# Tuning a nanobody against an anti-sigma factor antagonist

The target is an anti-sigma factor antagonist from Actinomycetota, possibly a single domain of it.

Target sequence: MTGPTNDDSVTVDLDGDVIVVHGDIDMAGGPVLEAAMLQQEEQDPDGDRPLVIDLGDVSFIDSSGLRSLLGAGRRARARGSEVVLRRVGSEVARLLDITGTTSQFVIESHRG

Starting nanobody: EVQLVESGGGLVQAGGSLRLSCVASGITIADDIMAWYRQPPGNERDWVATIIDDDTYYADSVKGRFTVSRDNAKNTLYLQMNSLEPEDTATYYCWDVDNDIWGQGTLVTVSS

This is the structural model for those sequences.
Amino acid sequence: MTGPTNDDSVTVDLDGDVIVVHGDIDMAGGPVLEAAMLQQEEQDPDGDRPLVIDLGDVSFIDSSGLRSLLGAGRRARARGSEVVLRRVGSEVARLLDITGTTSQFVIESHRG
Amino acid sequence: EVQLVESGGGLVQAGGSLRLSCVASGITIADDIMAWYRQPPGNERDWVATIIDDDTYYADSVKGRFTVSRDNAKNTLYLQMNSLEPEDTATYYCWDVDNDIWGQGTLVTVSS
């Protein structure tokens, strides 16, 4: 369902190894994403592949959400790996830009 | 009223050091994303450093020379600037990203 939503719920799906996020990455949604990221990291403790997160359906992110993503970035580098952000929308891009944290991630642009 | 007030700017010779302070009143900055920006004469504001919780991020031009920190007991953000270069000459601003509040700035002049 792609229609409007009246709640702040976030959902996370797996498409293979890719974490697909739907909704807001804020104080409520950040923990949901955090749990998903930790689970994927646990399955690749040696960092053999990047942690890939698809943000194409993310409507909003705040400082709480950014902390979760940056934590994942820090953990990935400690394993010799990286976090790849796919389909980064304007809200996420703006927050990364104004905080100077864009370089902590690999930013992909995927067009059909 | 909510205010951020920077201090510690001044004239310093190249190679010297300064510590800037940004004292917050009317808000508590402990849990906020805080940043330093600078505006060189005749130019736009450029990002310098960001602190999120215990994590710090720096522009390439200042990395290794500048350190951002905060003292939550004093509700104060700091920027320690070492090995100053003439290109660091600017008005330095602190910014509470979460609340979108800027200080009035403190001028740093680095003579060659």
């Amino acid at each position: 369902m792609t229609g409007p939503t009246n709640d702040d719920s976030v959902t996370v799906d797996l498409d293979g190894d890719v974490i697909v996020v739907h909704g807001d990455i804020d104080m409520a949604g950040g923990p949901v994403l955090e749990a998903a990221m930790l689970q994927q990291e646990e399955q690749d403790p040696d960092g053999d592949r990047p942690l890939v997160i698809d943000l194409g359906d993310v409507s909003f992110i705040d400082s709480s959400g950014l902390r979760s993503l940056l934590g994942a970035g820090r953990r990935a580098r400690a394993r010799g790996s990286e976090v790849v952000l796919r389909r980064v929308g304007s809200e996420v891009a703006r927050l990364l830009d104004i905080t100077g944290t864009t370089s902590q991630f690999v930013i992909e642009s995927h067009r059909g | 009223e909510v205010q951020l007030v920077e201090s510690g700017g001044g004239l310093v010779q190249a190679g010297g050091s300064l510590r800037l302070s940004c004292v917050a009143s009317g808000i508590t900055i402990a849990d906020d994303i805080m940043a330093w920006y600078r505006q060189p004469p005749g130019n736009e504001r450029d990002w310098v450093a960001t602190i999120i919780d215990d994590d710090t991020y720096y522009a390439d031009s200042v990395k290794g020379r500048f350190t951002v920190s905060r003292d939550n007991a004093k509700n104060t953000l700091y920027l320690q600037m070492n090995s100053l270069e003439p290109e660091d000459t600017a008005t330095y601003y602190c910014w509470d990203v979460d609340n979108d509040i800027w200080g009035q700035g403190t001028l740093v002049t680095v003579s060659s």

The site is mostly helical. It combines the target's hydrophobic L66, L70, L95 and I98, its positive R67, R74 and R77, and polar residues such as S63, T99, T101 and Q104. Initially, the nanobody's Y37, W47 and T50 hydrogen-bond to the target backbone at I98 and T99, while its D53 and D55 pair with target R67 and R74, respectively.

All structures and binding effects here are computed, and however reasonable they look, none has been measured. Numbering is sequential, not an antibody scheme, and residues below are the nanobody's unless marked as the target's. Each step is compared with the working design, the best so far.

## Step 1: Y57R

Q: What happens when this CDR2 tyrosine becomes arginine?

A: Predicted binding is much weaker. Y57 rests against target T101 and Q104. Arginine hydrogen-bonds to target Q104 but gives up T101 and brings positive charge near target R77, so repulsion may contribute. I33 also loses target S63.

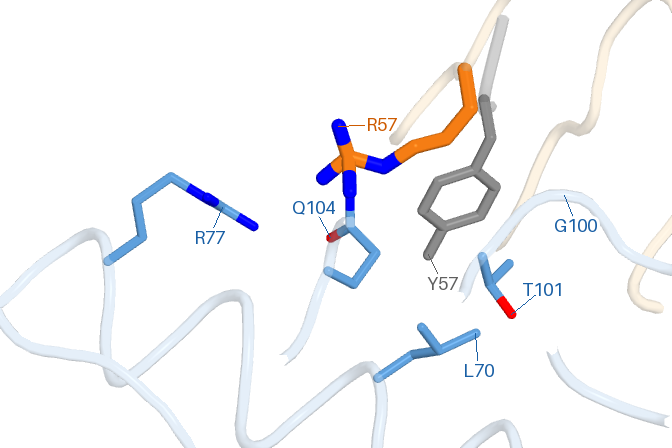
Y57R with target R77, T101 and Q104, showing the old side chain in gray, the new in orange and the target in blue. Each close-up shows one of several predicted models, with close polar atoms joined by dashes; the text counts only contacts that most of the models share.

## Step 2: T50L+W95F

Q: How does leucine in CDR2 fare alongside phenylalanine in CDR3?

A: The pair scores below the working design. Leucine has no hydroxyl to keep T50's hydrogen bond to the target T99 backbone, and only grazes the surface. F95 still contacts target I98, as tryptophan does. The missing bond is a plausible cause, but neither mutation is isolated.

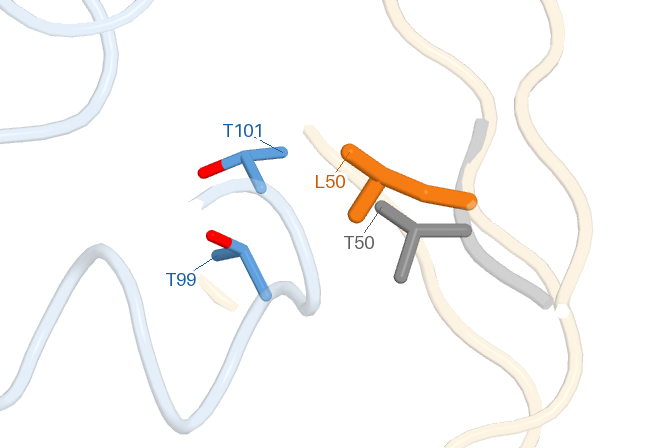
T50L with target T99 and T101.

## Step 3: Y57N

Q: What does a small, neutral amide do at 57?

A: By the model, this variant is less likely to bind. Asparagine trades the ring's contact with target T101 for a hydrogen bond to target Q104. Even uncharged, a polar replacement seems a poor fit.

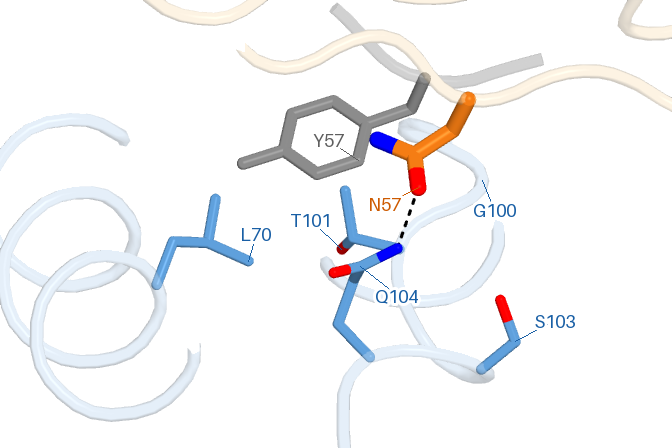
Y57N with target T101 and Q104.

## Step 4: V97L

Q: Does one extra carbon in CDR3 matter?

A: Predicted binding is stronger, and L97 joins the working design. Valine only brushes target I98 and T99, whereas leucine reaches target S63 and L95, probably burying more hydrophobic surface.

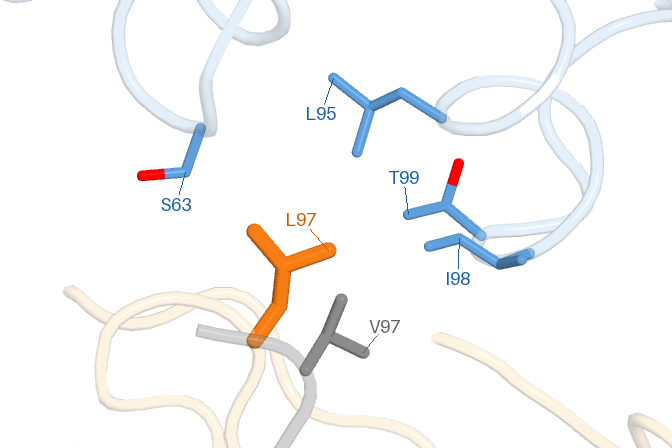
V97L with target S63, L95, I98 and T99.

## Step 5: Y57R

Q: How does arginine at 57 behave with L97 present?

A: It scores far below the working design. Again it hydrogen-bonds to target Q104, loses T101 and approaches the like-charged R77.

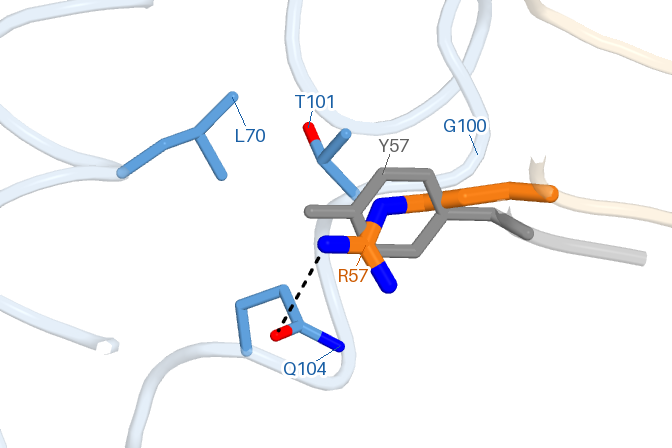
Y57R with target L70, T101 and Q104.

## Step 6: I52W+D55E

Q: What follows from enlarging two CDR2 side chains?

A: The pair scores above the working design, and both mutations are kept. I52 by now hardly meets the target, while tryptophan lies across target L70, G71 and R74. E55 leans on target R74, its former salt-bridge partner as aspartate, and bridges to R77. D53 switches from target R67 to R74, which D54 also engages, and W95 gains target T99. Better packing and charge pairing could both contribute.

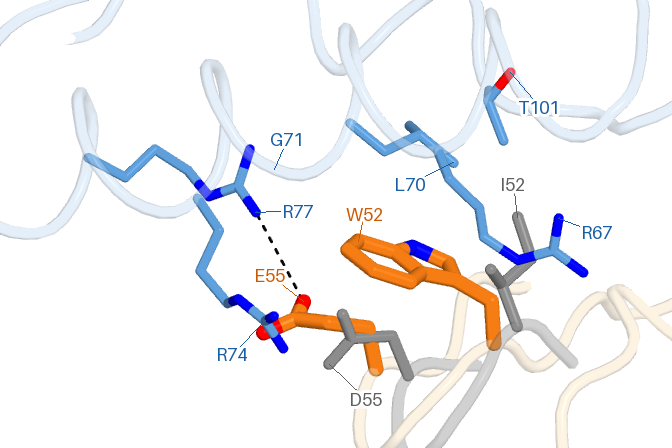
I52W+D55E with target L70, G71, R74 and R77.

## Step 7: T50A

Q: What if position 50 is trimmed to alanine?

A: The variant is far less likely to bind, by the model, which cannot place it reliably on the target. Like leucine, alanine lacks the hydroxyl that bonds to the target T99 backbone, suggesting that this bond anchors the nanobody.

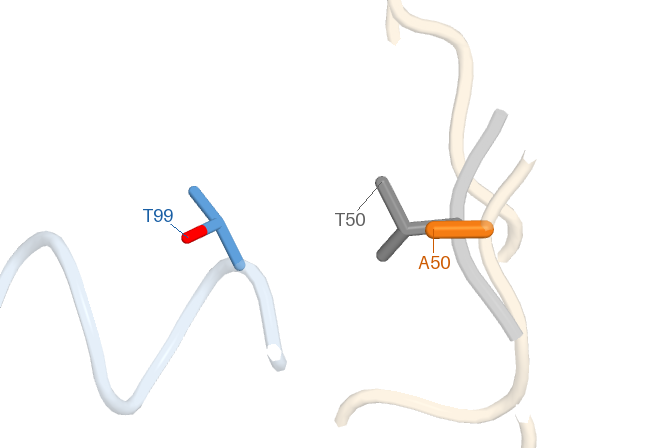
T50A with target T99.

## Step 8: W95Y

Q: Can tyrosine stand in for this CDR3 tryptophan?

A: Predicted binding is weaker. W95 covers target I98 and T99, but tyrosine makes no consistent contact. The larger double ring may be needed to span the gap.

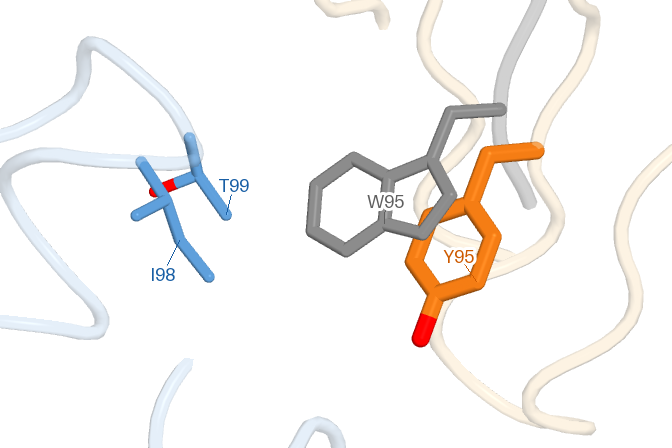
W95Y with target I98 and T99.

## Step 9: W52L

Q: How does leucine compare with tryptophan at 52?

A: Leucine scores below it, contacting target R67 instead of L70, G71 and R74. Although Y57 gains target L70, the salt bridges from D53, D54 and E55 disappear. Tryptophan therefore appears to matter in its own right, perhaps by positioning the acidic loop.

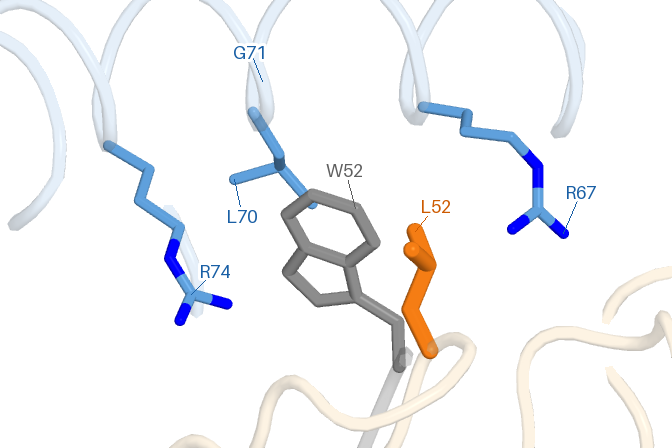
W52L with target R67, L70, G71 and R74.

## Step 10: Y57V

Q: What does a small hydrophobic residue do at 57?

A: The design becomes more likely to bind, by the model, and V57 is kept. Valine gives up tyrosine's packing on target T101 and Q104 and merely skims the surface. W52 leaves target G71 and R74 and gains Q104, while D53 loses its salt bridge. The contacts do not clearly explain the gain, though valine may make room for W52 without adding a polar group.

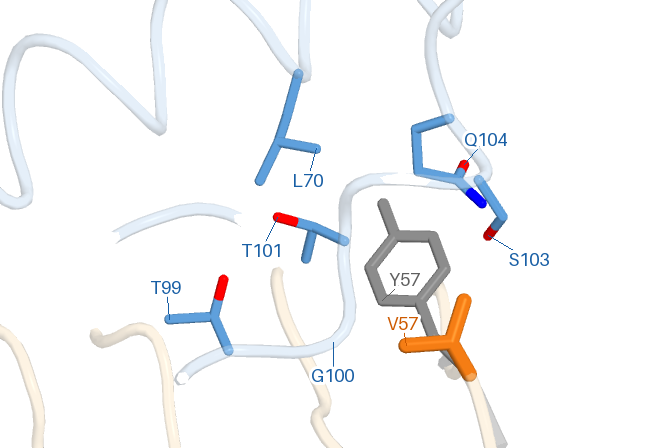
Y57V with target T99, G100, S103 and Q104.

## Step 11: W95I

Q: What about a branched aliphatic side chain at 95?

A: Predicted binding weakens. Isoleucine fails to hold tryptophan's contacts with target I98 and T99, and L97 shifts from target S63 and L95 to T99. Hydrophobicity alone seems insufficient.

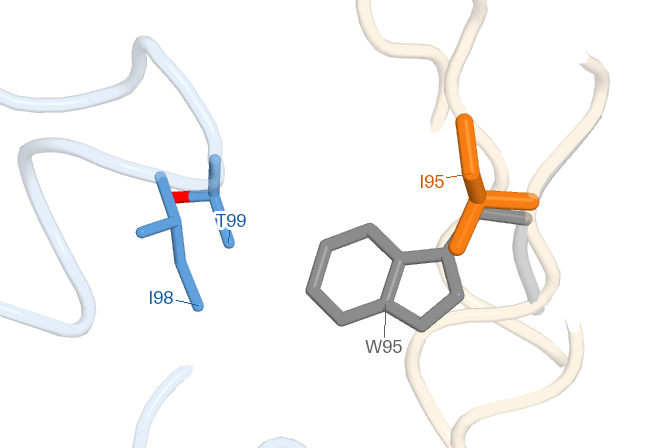
W95I with target I98 and T99.

## Step 12: D31N

Q: What is the effect of neutralizing this CDR1 aspartate?

A: The variant scores about level with the working design, which keeps D31. Both residues hydrogen-bond to target R67 through their own backbone, which probably makes the side-chain charge dispensable.

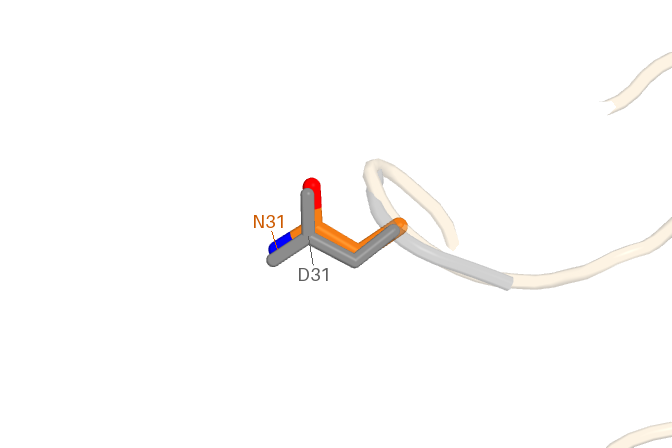
D31N, with no target residue near enough to draw.

## Step 13: L97V

Q: What happens if valine returns to 97?

A: Predicted binding is essentially unchanged, and L97 stays. Valine contacts target T99 in place of S63 and L95. Leucine's earlier advantage may depend on the rest of the interface, since CDR2 has changed in between.

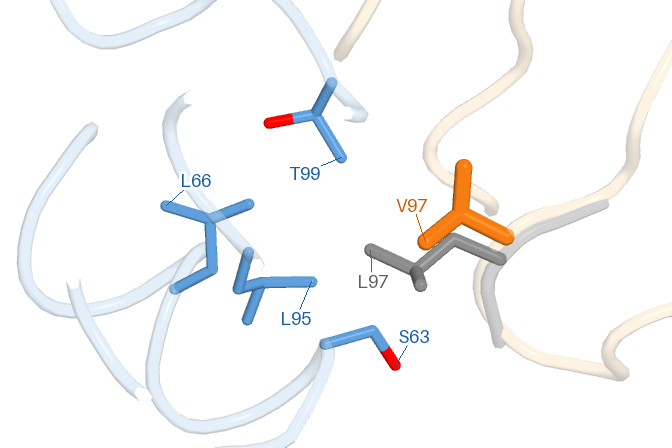
L97V with target S63, L95 and T99.

## Step 14: E55Q+V57F

Q: How do an amide at 55 and a ring at 57 fare together?

A: They score far below the working design. Q55 hydrogen-bonds to the target L70 backbone but loses the salt bridges E55 now makes with target R74 and R77. F57 presses against target L70, T101 and Q104, while W52 moves from target Q104 to R67. Lost charge, crowding or both could be responsible.

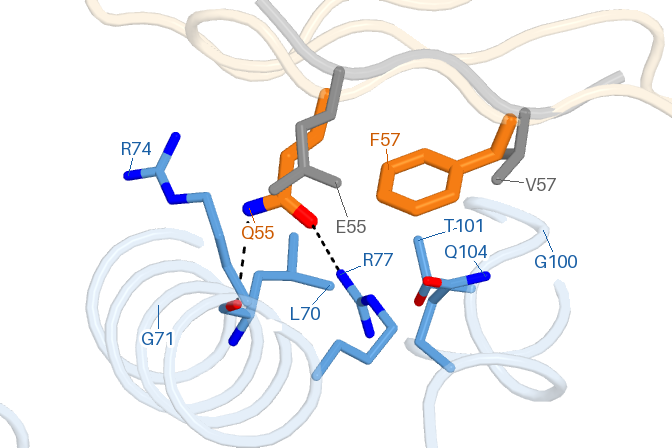
E55Q+V57F with target L70, R74, R77, T101 and Q104.

## Step 15: L97D

Q: What does an acid do at 97?

A: By the model, binding is less likely. Aspartate keeps target S63 but swaps L95 for T99, which T50 also now packs against. Valine's loss of target L95 was tolerated, so the likelier cost is burying a charge without a partner.

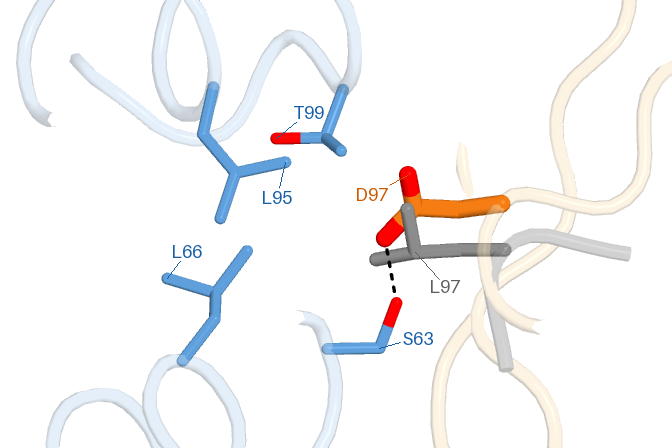
L97D with target S63, L95 and T99.

## Step 16: I33R

Q: What happens with arginine at this CDR1 position?

A: Predicted binding is far weaker, and no reliable bound arrangement emerges. I33 now nestles against target L66 and R67, where a long, positive side chain would plausibly meet both crowding and repulsion.

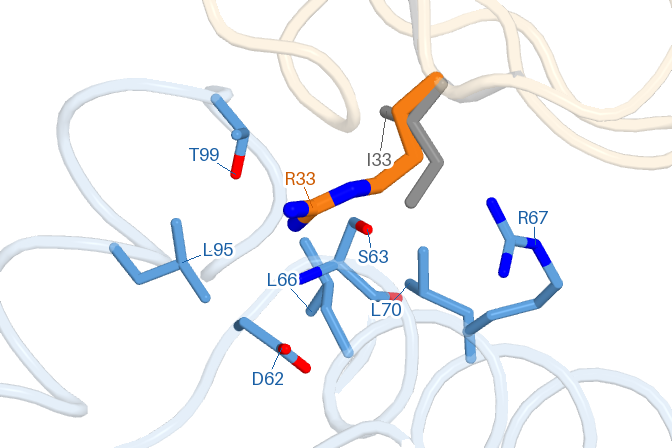
I33R laid onto the earlier design's pose, with target S63, L66 and R67.

## The final design

The overall best carries I52W+D55E+Y57V+V97L. It scores far above the starting nanobody, and its interface is predicted with confidence.

Final sequence: EVQLVESGGGLVQAGGSLRLSCVASGITIADDIMAWYRQPPGNERDWVATIWDDETVYADSVKGRFTVSRDNAKNTLYLQMNSLEPEDTATYYCWDLDNDIWGQGTLVTVSS

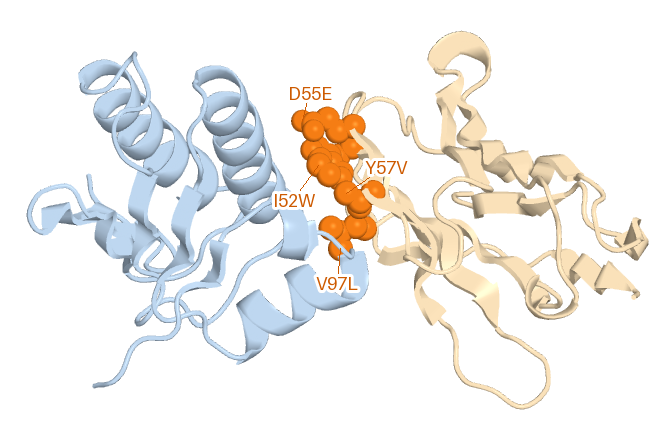
The final complex, with the target pale blue, the nanobody pale orange and the changed side chains as orange spheres.

## What this target wants

The predictions favor hydrogen bonds to the target backbone at I98 and T99, supplied by Y37, W47 and T50; only T50 is varied here, and both variants lacking its hydroxyl score lower. Around this anchor they favor hydrophobic packing: W95 on target I98 and T99, W52 on target L70, T101 and Q104, and I33 on target L66 and R67. Position 57 does best with small, nonpolar valine, while 97 accepts leucine or valine.

The modelled interface also pairs acids with the target's arginines: D54 with R74, E55 with R74 and R77, and D98 with R67. The predictions argue against arginine at 33 or 57, asparagine at 57, aspartate at 97, shrinking the tryptophan at 52 or 95, and combining a neutral 55 with a bulky 57.